Biochemist: What surface of the target does the binder cover?

Structural biologist: It covers a mostly helical patch on a MarR family transcriptional regulator from Alphaproteobacteria, formed by a stretch in the first half of the chain and another near the C-terminus. All structures and outcomes here are computed, and no experiment supports them.

Biochemist: The target is: METIRTCISFQASAAAKTIARLSRNRLTPHGVTPIQFAVLQAVSEAEHQTAADIGAALMIDSATIVGVIDRLSAMDLIARAPDLTDRRINRLSLTAQGRAALPAMQAAMDALNAEVDSALGASAPDVRSSLQGLASLQLLQKD

The starting nanobody is: DVQLVESGGGLVQPGGSLRLSCAASESISSSDVLAWYRQGPGEQRELVAVILGNGLAIYADSVKGRFTISRDNAKNMVYLLMSNLRPEDTAVYYCNRLMYVPWGQGTQVTVSS

The predicted pose of the binder on its target:
Amino acid sequence: METIRTCISFQASAAAKTIARLSRNRLTPHGVTPIQFAVLQAVSEAEHQTAADIGAALMIDSATIVGVIDRLSAMDLIARAPDLTDRRINRLSLTAQGRAALPAMQAAMDALNAEVDSALGASAPDVRSSLQGLASLQLLQKD
Amino acid sequence: DVQLVESGGGLVQPGGSLRLSCAASESISSSDVLAWYRQGPGEQRELVAVILGNGLAIYADSVKGRFTISRDNAKNMVYLLMSNLRPEDTAVYYCNRLMYVPWGQGTQVTVSS
């Protein structure tokens, strides 16, 4: 009889909840949730992409990514502009307010990343690679 | 500023083979998961294959047994060997680090008789 301590589903859930709470605590002073920050940061890395492009990269479904972008737009952090060749397509960029706000959010998350890496020590690169590997198991989700 | 540039696409008949290449402008961390995606006409970009830092490869069911992803860390290269190609494999193919937001131009693969 296997103990719950070795169940991958329980272990992953506990770790994700802990990191999510730490992220929320560091981002709350800046008025964004962790997923809102992730999308804002993604737009800053590659402006003029579509919501679908960002969702694919971040592994966020279409309905969720659109809702997050709507909220960030309402906060005047992200703007939509029609594509130059197909006006039905909207491409995303930061507003001036978004560009101004982002560095403090980045610093908060950089500090969390450093704290976690320090706690993991020499294991940090392997743990981060393993987390990417776990995320890639989405390829097994064909219904 | 690591840029990934895809190449090796082209027109091929059903049942044919192609080898796609992806060149990185700088060293890629050995801990990064590297991936190939594809996007067919009017479709969403979908993950096709990944290769972990330890060399483990995982494939979408639609390509399992026909496609092989590999990496050459010394050359900063990622490859996708595609065999027994089918018309439904027609797409623009993109290489990227998993969860990396900037997309390259991709390389077009067209499978047509």
């Amino acid at each position: 009889m296997e103990t719950i301590r070795t169940c991958i589903s329980f272990q992953a859930s506990a770790a994700a909840k802990t990191i999510a709470r730490l992220s929320r605590n560091r981002l709350t002073p800046h008025g964004v949730t962790p997923i809102q920050f992730a999308v804002l940061q993604a737009v800053s890395e590659a402006e003029h992409q579509t919501a679908a492009d960002i969702g694919a990269a971040l592994m966020i479904d279409s309905a969720t990514i659109v809702g997050v972008i709507d909220r960030l737009s309402a906060m005047d952090l992200i703007a939509r502009a029609p594509d130059l060749t197909d006006r039905r397509i909207n491409r995303l960029s930061l507003t001036a307010q978004g560009r101004a706000a982002l560095p403090a959010m980045q610093a908060a998350m950089d500090a969390l990343n450093a704290e976690v890496d320090s706690a993991l020590g020499a294991s940090a690169p392997d743990v981060r690679s393993s987390l990417q590997g776990l995320a890639s198991l989405q390829l097994l989700q064909k219904d | 500023d690591v840029q990934l540039v895809e190449s090796g696409g082209g027109l091929v008949q059903p049942g044919g083979s192609l080898r796609l290449s992806c060149a990185a402008s700088e060293s890629i961390s050995s801990s990064d998961v590297l991936a190939w995606y594809r996007q067919g006409p009017g479709e969403q970009r979908e993950l096709v294959a990944v290769i972990l830092g330890n060399g483990l490869a995982i494939y979408a069911d639609s390509v399992k047994g026909r496609f092989t992803i590999s990496r050459d860390n010394a050359k900063n290269m990622v490859y996708l060997l595609m065999s027994n190609l089918r018309p439904e494999d027609t797409a623009v193919y993109y290489c990227n680090r998993l969860m990396y937001v900037p997309w390259g131009q991709g390389t077009q693969v067209t499978v047509s008789s």

Numbering each chain sequentially, with no antibody scheme, what touches what?

Structural biologist: The binder's CDR1 and CDR2 lie along target residues S129 to L139, while CDR3 reaches target A42, A46, Q49, A57 and M59. From the framework, R45 forms a salt bridge with target D53, and W103 rests on target A56 and A57.

Biochemist: Substitutions are all in the binder, and the best design so far is the template. What does S31T/Y100G do?

Structural biologist: In CDR1, S31 makes a backbone hydrogen bond to target S129; in CDR3, Y100 only grazes target A57. The mutant is predicted to impair binding severely. T31 keeps the bond and adds packing, but binder V101 and W103 lose several contacts. Glycine may loosen CDR3, though neither substitution is isolated.

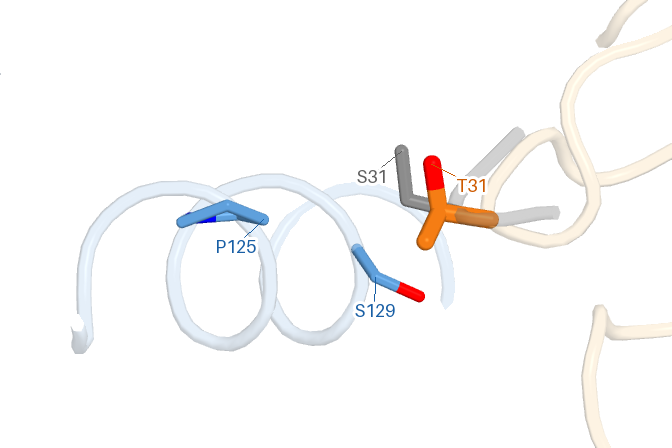
S31T near target P125 and S129, with the old side chain gray, the new one orange and target residues blue. Throughout, dashed lines are the polar contacts of just the one model drawn; the discussion ignores those that don't recur across predictions.

Biochemist: And V33Q, in CDR1?

Structural biologist: V33 packs against target Q132 and hydrogen-bonds to it through the backbone. Glutamine is expected to hurt. It keeps the packing but trades that bond for bonds to target S129, which may not repay the cost of confining a flexible polar chain.

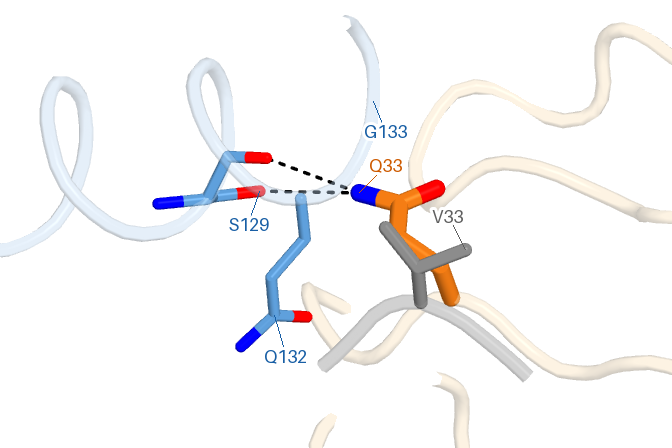
V33Q with target S129, Q132 and G133.

Biochemist: What about the smaller V33A?

Structural biologist: It trims the same valine beside target Q132, and is inferior by the score. Alanine retains both contacts, but binder L98 leaves target S136. Valine's compact, branched shape probably supports the local packing better than either replacement.

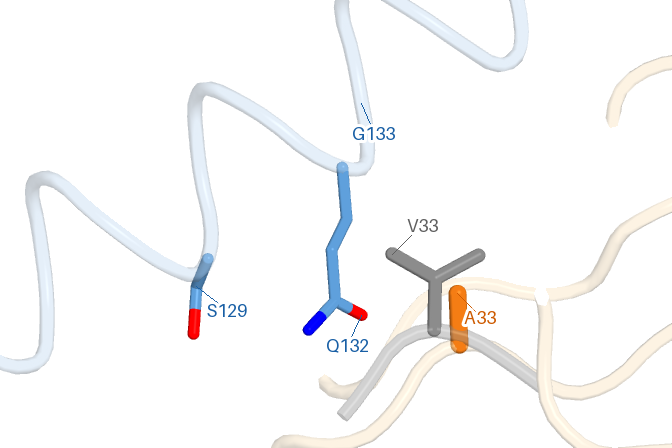
V33A with target S129, Q132 and G133.

Biochemist: How does D32Y fare, one position earlier?

Structural biologist: D32 only brushes target Q132. The substitution is predicted to be very harmful. Tyrosine finds no stable contact, and so small a change at the interface hardly explains the result. Aspartate may matter for its charge or for shaping CDR1.

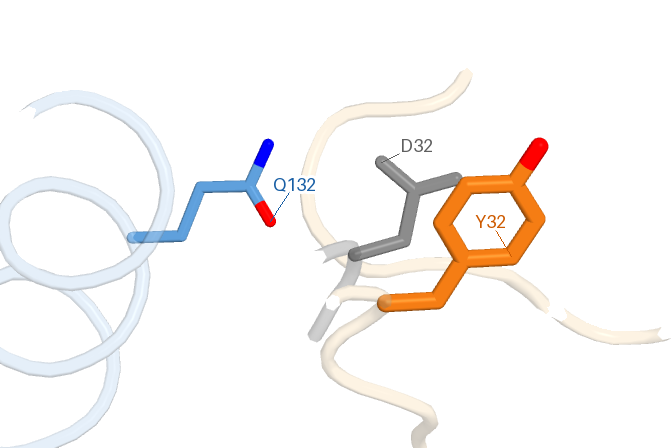
D32Y with target Q132.

Biochemist: What happens with G53K/L98I?

Structural biologist: G53 in CDR2 has no lasting contact, while L98 in CDR3 sits against target M59, Q132 and S136. The pair is predicted to improve binding and becomes the template. K53 forms a salt bridge with target D126, and I98 keeps target M59 and Q132. Binder V101 gains target E45, while binder L52 slips from target G133. The charge pairing is a plausible reason, but the credit cannot be divided.

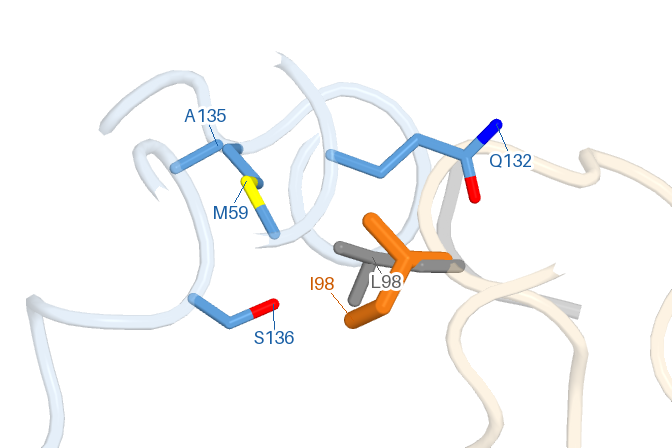
L98I with target M59, Q132, A135 and S136.

Biochemist: On that template, what about D32Y/M99H?

Structural biologist: D32 skims target Q132, and M99 in CDR3 lightly touches target A57, M59, Q132 and A135. Together they are expected to hurt. Y32 now packs against target S129 and G133, and H99 against target L58 and M59, but binder S31 and V33 lose their backbone bonds and V101 loses target A57. The rings may displace their neighbours, though histidine's own effect is unknown.

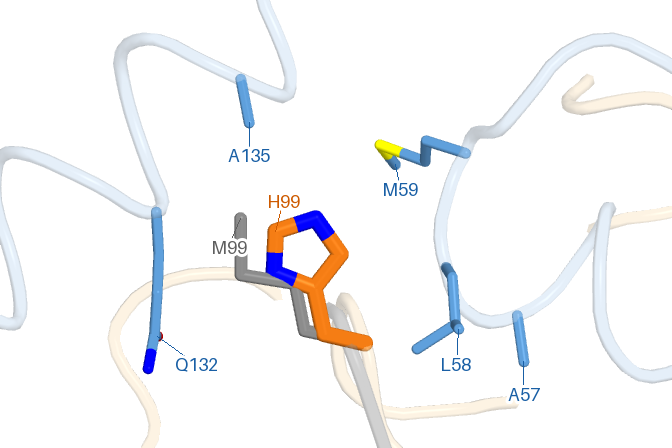
M99H with target A57, L58, M59, Q132 and A135.

Biochemist: And Y100P alone?

Structural biologist: Y100 has just its glancing contact with target A57. This mutant is far inferior by the score. Proline touches as lightly, but binder I98 shifts from target M59 and Q132 to A135 and S136, and binder R45 loses its salt bridge, although binder D32 gains a bond to target Q132. I infer that position 100 helps set the shape of CDR3.

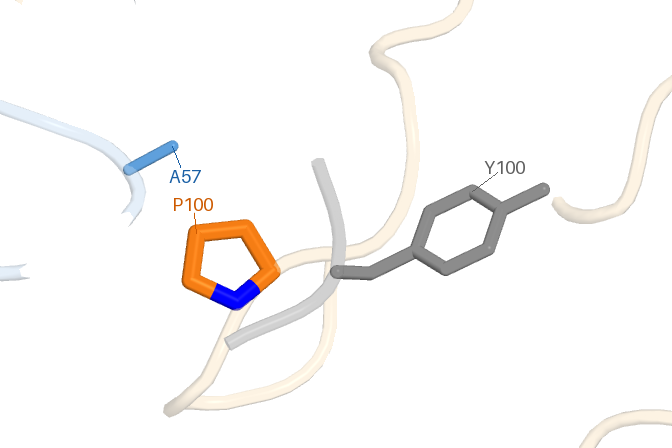
Y100P with target A57.

Biochemist: What does I98Q do?

Structural biologist: I98 lies against target M59 and Q132. Replacing it is predicted to impair binding sharply. Glutamine hydrogen-bonds to target S136 but gives up that packing, while binder S31 loses its backbone bond and W103 its packing on target D53. A polar amide is probably a poor substitute for hydrocarbon beside methionine.

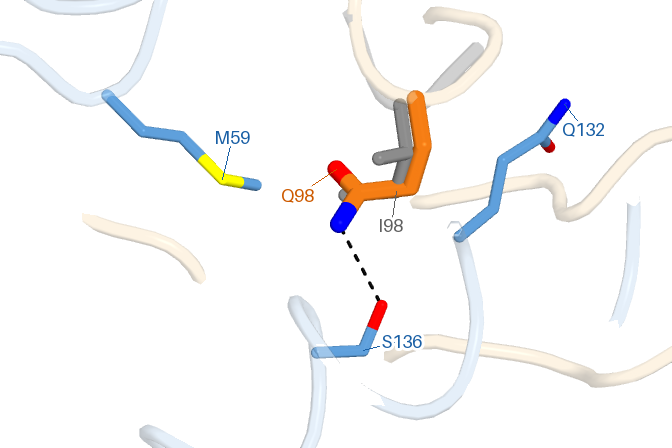
I98Q with target M59, Q132 and S136.

Biochemist: How about K53N/V101H?

Structural biologist: K53 pairs with target D126, and V101 nestles against target A42, E45 and A57. The combination is expected to hurt badly. No reliable docked arrangement emerges, so new contacts cannot be described. Losing the charge or crowding the alanines with a ring could each be responsible.

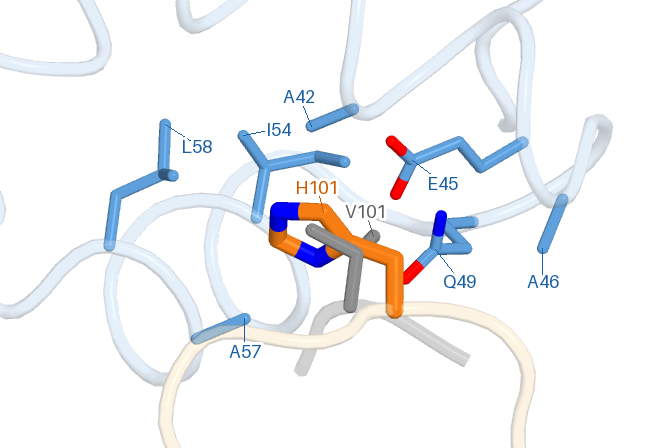
V101H with target A42, E45, A46, Q49, I54, A57 and L58.

Biochemist: And Y59N/I98Y?

Structural biologist: Binder Y59 in CDR2 just reaches target L139, and I98 packs against target M59 and Q132. The mutant is predicted to be strongly harmful. N59 remains marginal, while Y98 contacts target M59, A135 and S136 and hydrogen-bonds to target Q138 and the A135 backbone. However, binder W103 loses target D53, and V101 loses target E45. The large ring may push CDR3 aside, but N59 could contribute too.

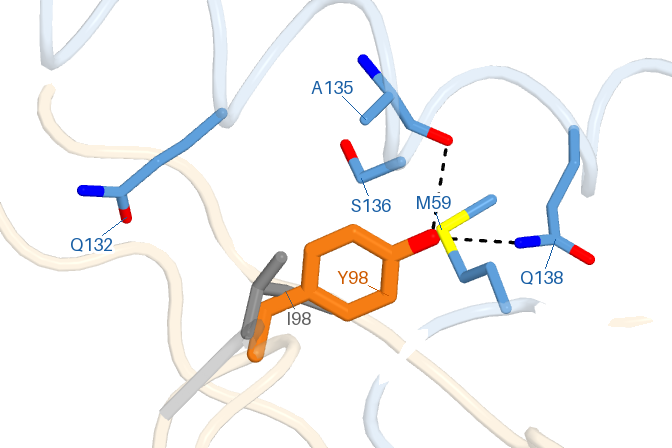
I98Y with target M59, Q132, A135, S136 and Q138.

Biochemist: What if D32K reverses that charge?

Structural biologist: The aspartate is at the fringe, barely meeting target Q132. By the score, lysine is much inferior. It holds no contact, the backbone bonds of binder S31 and V33 disappear, and V101 leaves target E45. As with tyrosine, removing the acid may unsettle CDR1.

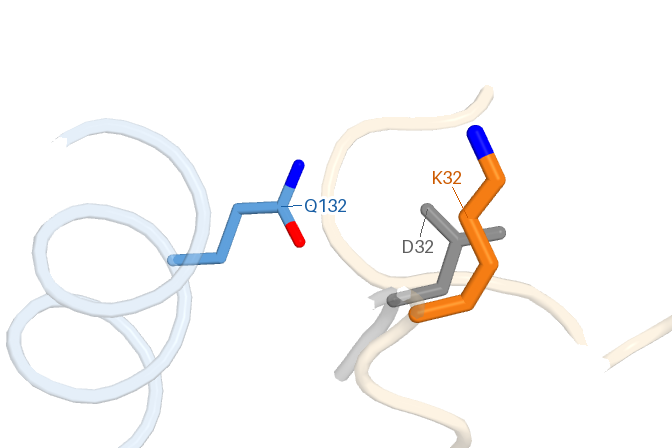
D32K with target Q132.

Biochemist: And D32E?

Structural biologist: This lengthens the same acid near target Q132. It is predicted to be harmless, with no clear gain, so the template stays. Glutamate also only grazes the target. The same two backbone bonds vanish, but binder K53, I58 and I98 gain target S129, L140 and S136, respectively. Losing those bonds is therefore not decisive in itself, and negative charge may be what this position needs.

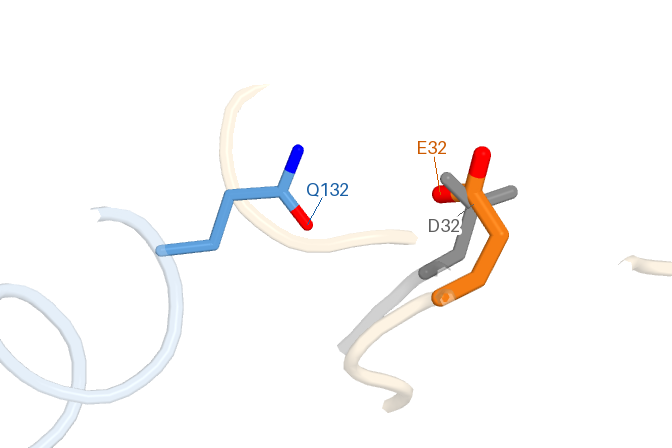
D32E with target Q132.

Biochemist: What does L52W do in CDR2?

Structural biologist: In the template, L52 scarcely reaches target G133. Tryptophan is expected to help, and this mutant becomes the template. W52 packs against the glycine, and binder I98 picks up target S136. Having no side chain, glycine leaves an open patch on the helix that a broad ring can probably cover well.

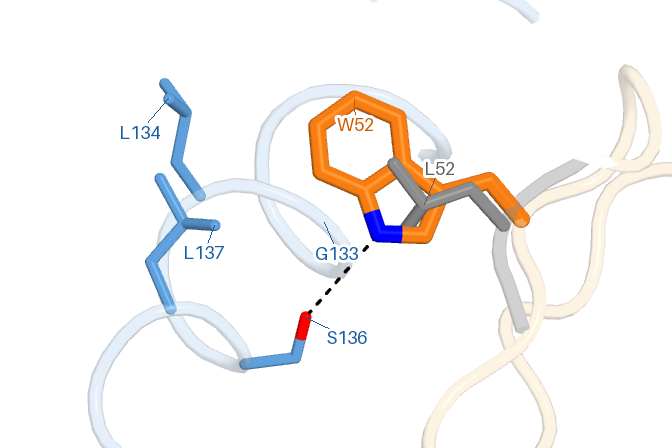
L52W with target G133, L134, S136 and L137.

Biochemist: And I98T?

Structural biologist: I98 now contacts target M59, Q132 and S136. Threonine is predicted to impair binding greatly. It loses the methionine and only brushes the other two. Although branched like isoleucine, it is shorter and more polar, which again suggests a need for a medium-sized nonpolar side chain.

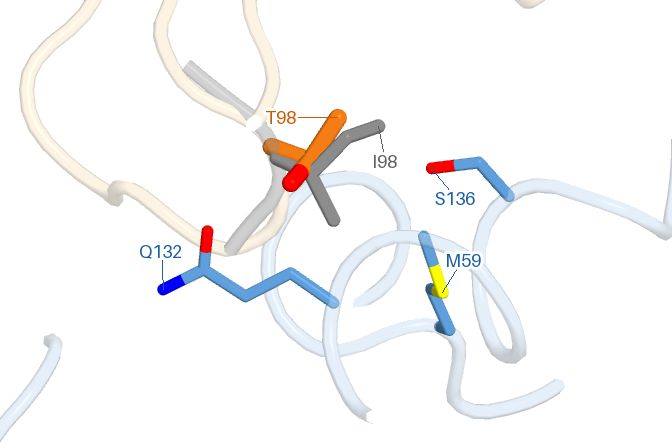
I98T with target M59, Q132 and S136.

Biochemist: What about Y100I?

Structural biologist: Y100 still barely meets target A57. The substitution is predicted to be highly harmful. Isoleucine touches just as faintly, and binder M99 even gains packing on target M59, so the contacts offer no explanation. With glycine, proline and isoleucine all in poor mutants, tyrosine may be supporting the binder's own loop.

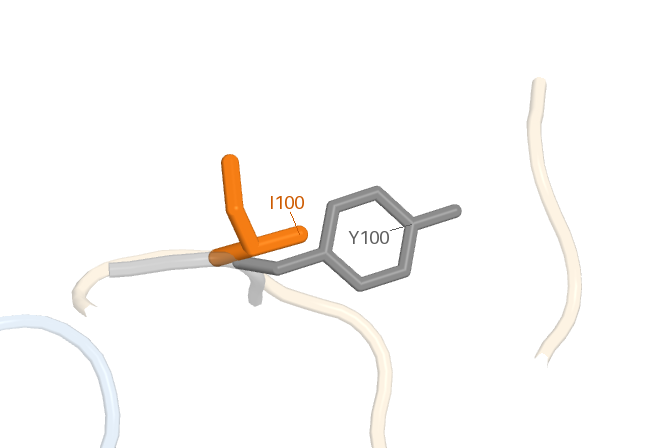
Y100I, with no target residue close enough to draw.

Biochemist: Which design is best overall?

Structural biologist: It is L52W/G53K/L98I, which is superior to the start by the score and has a confidently predicted interface. Its sequence is: DVQLVESGGGLVQPGGSLRLSCAASESISSSDVLAWYRQGPGEQRELVAVIWKNGLAIYADSVKGRFTISRDNAKNMVYLLMSNLRPEDTAVYYCNRIMYVPWGQGTQVTVSS

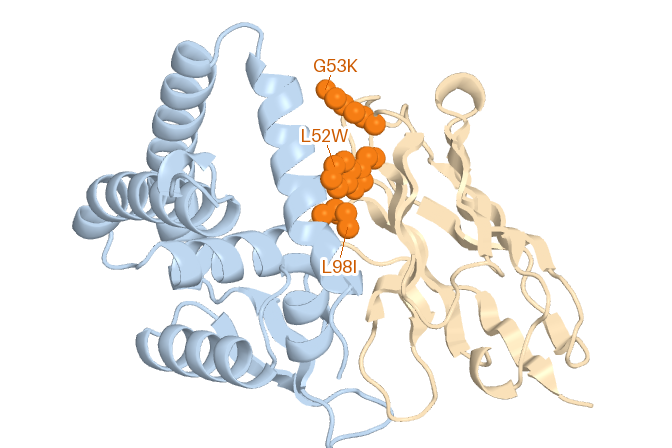
The final complex, with the target pale blue, the binder pale orange and side chains that differ from the start as orange spheres.

Biochemist: So what does this target want from a binder?

Structural biologist: The predictions favor a broad aromatic at binder position 52 over target G133, valine at 33 against target Q132, and a medium aliphatic residue at 98 between target M59, Q132 and S136. Lysine at 53 facing target D126 and valine at 101 beside target A42 and A57 look suitable, though neither is varied alone.

The modelled interface also rests on residues that are never varied. Binder L47, V50 and I58 surround target L139, W103 covers target A56 and A57, and R45 and D61 form salt bridges with target D53 and K142.

The predictions also favor keeping an acid at binder position 32 and tyrosine at 100, although both hardly touch the target. They disfavor shrinking 33 or putting polar side chains at 33 or 98, even ones that add hydrogen bonds.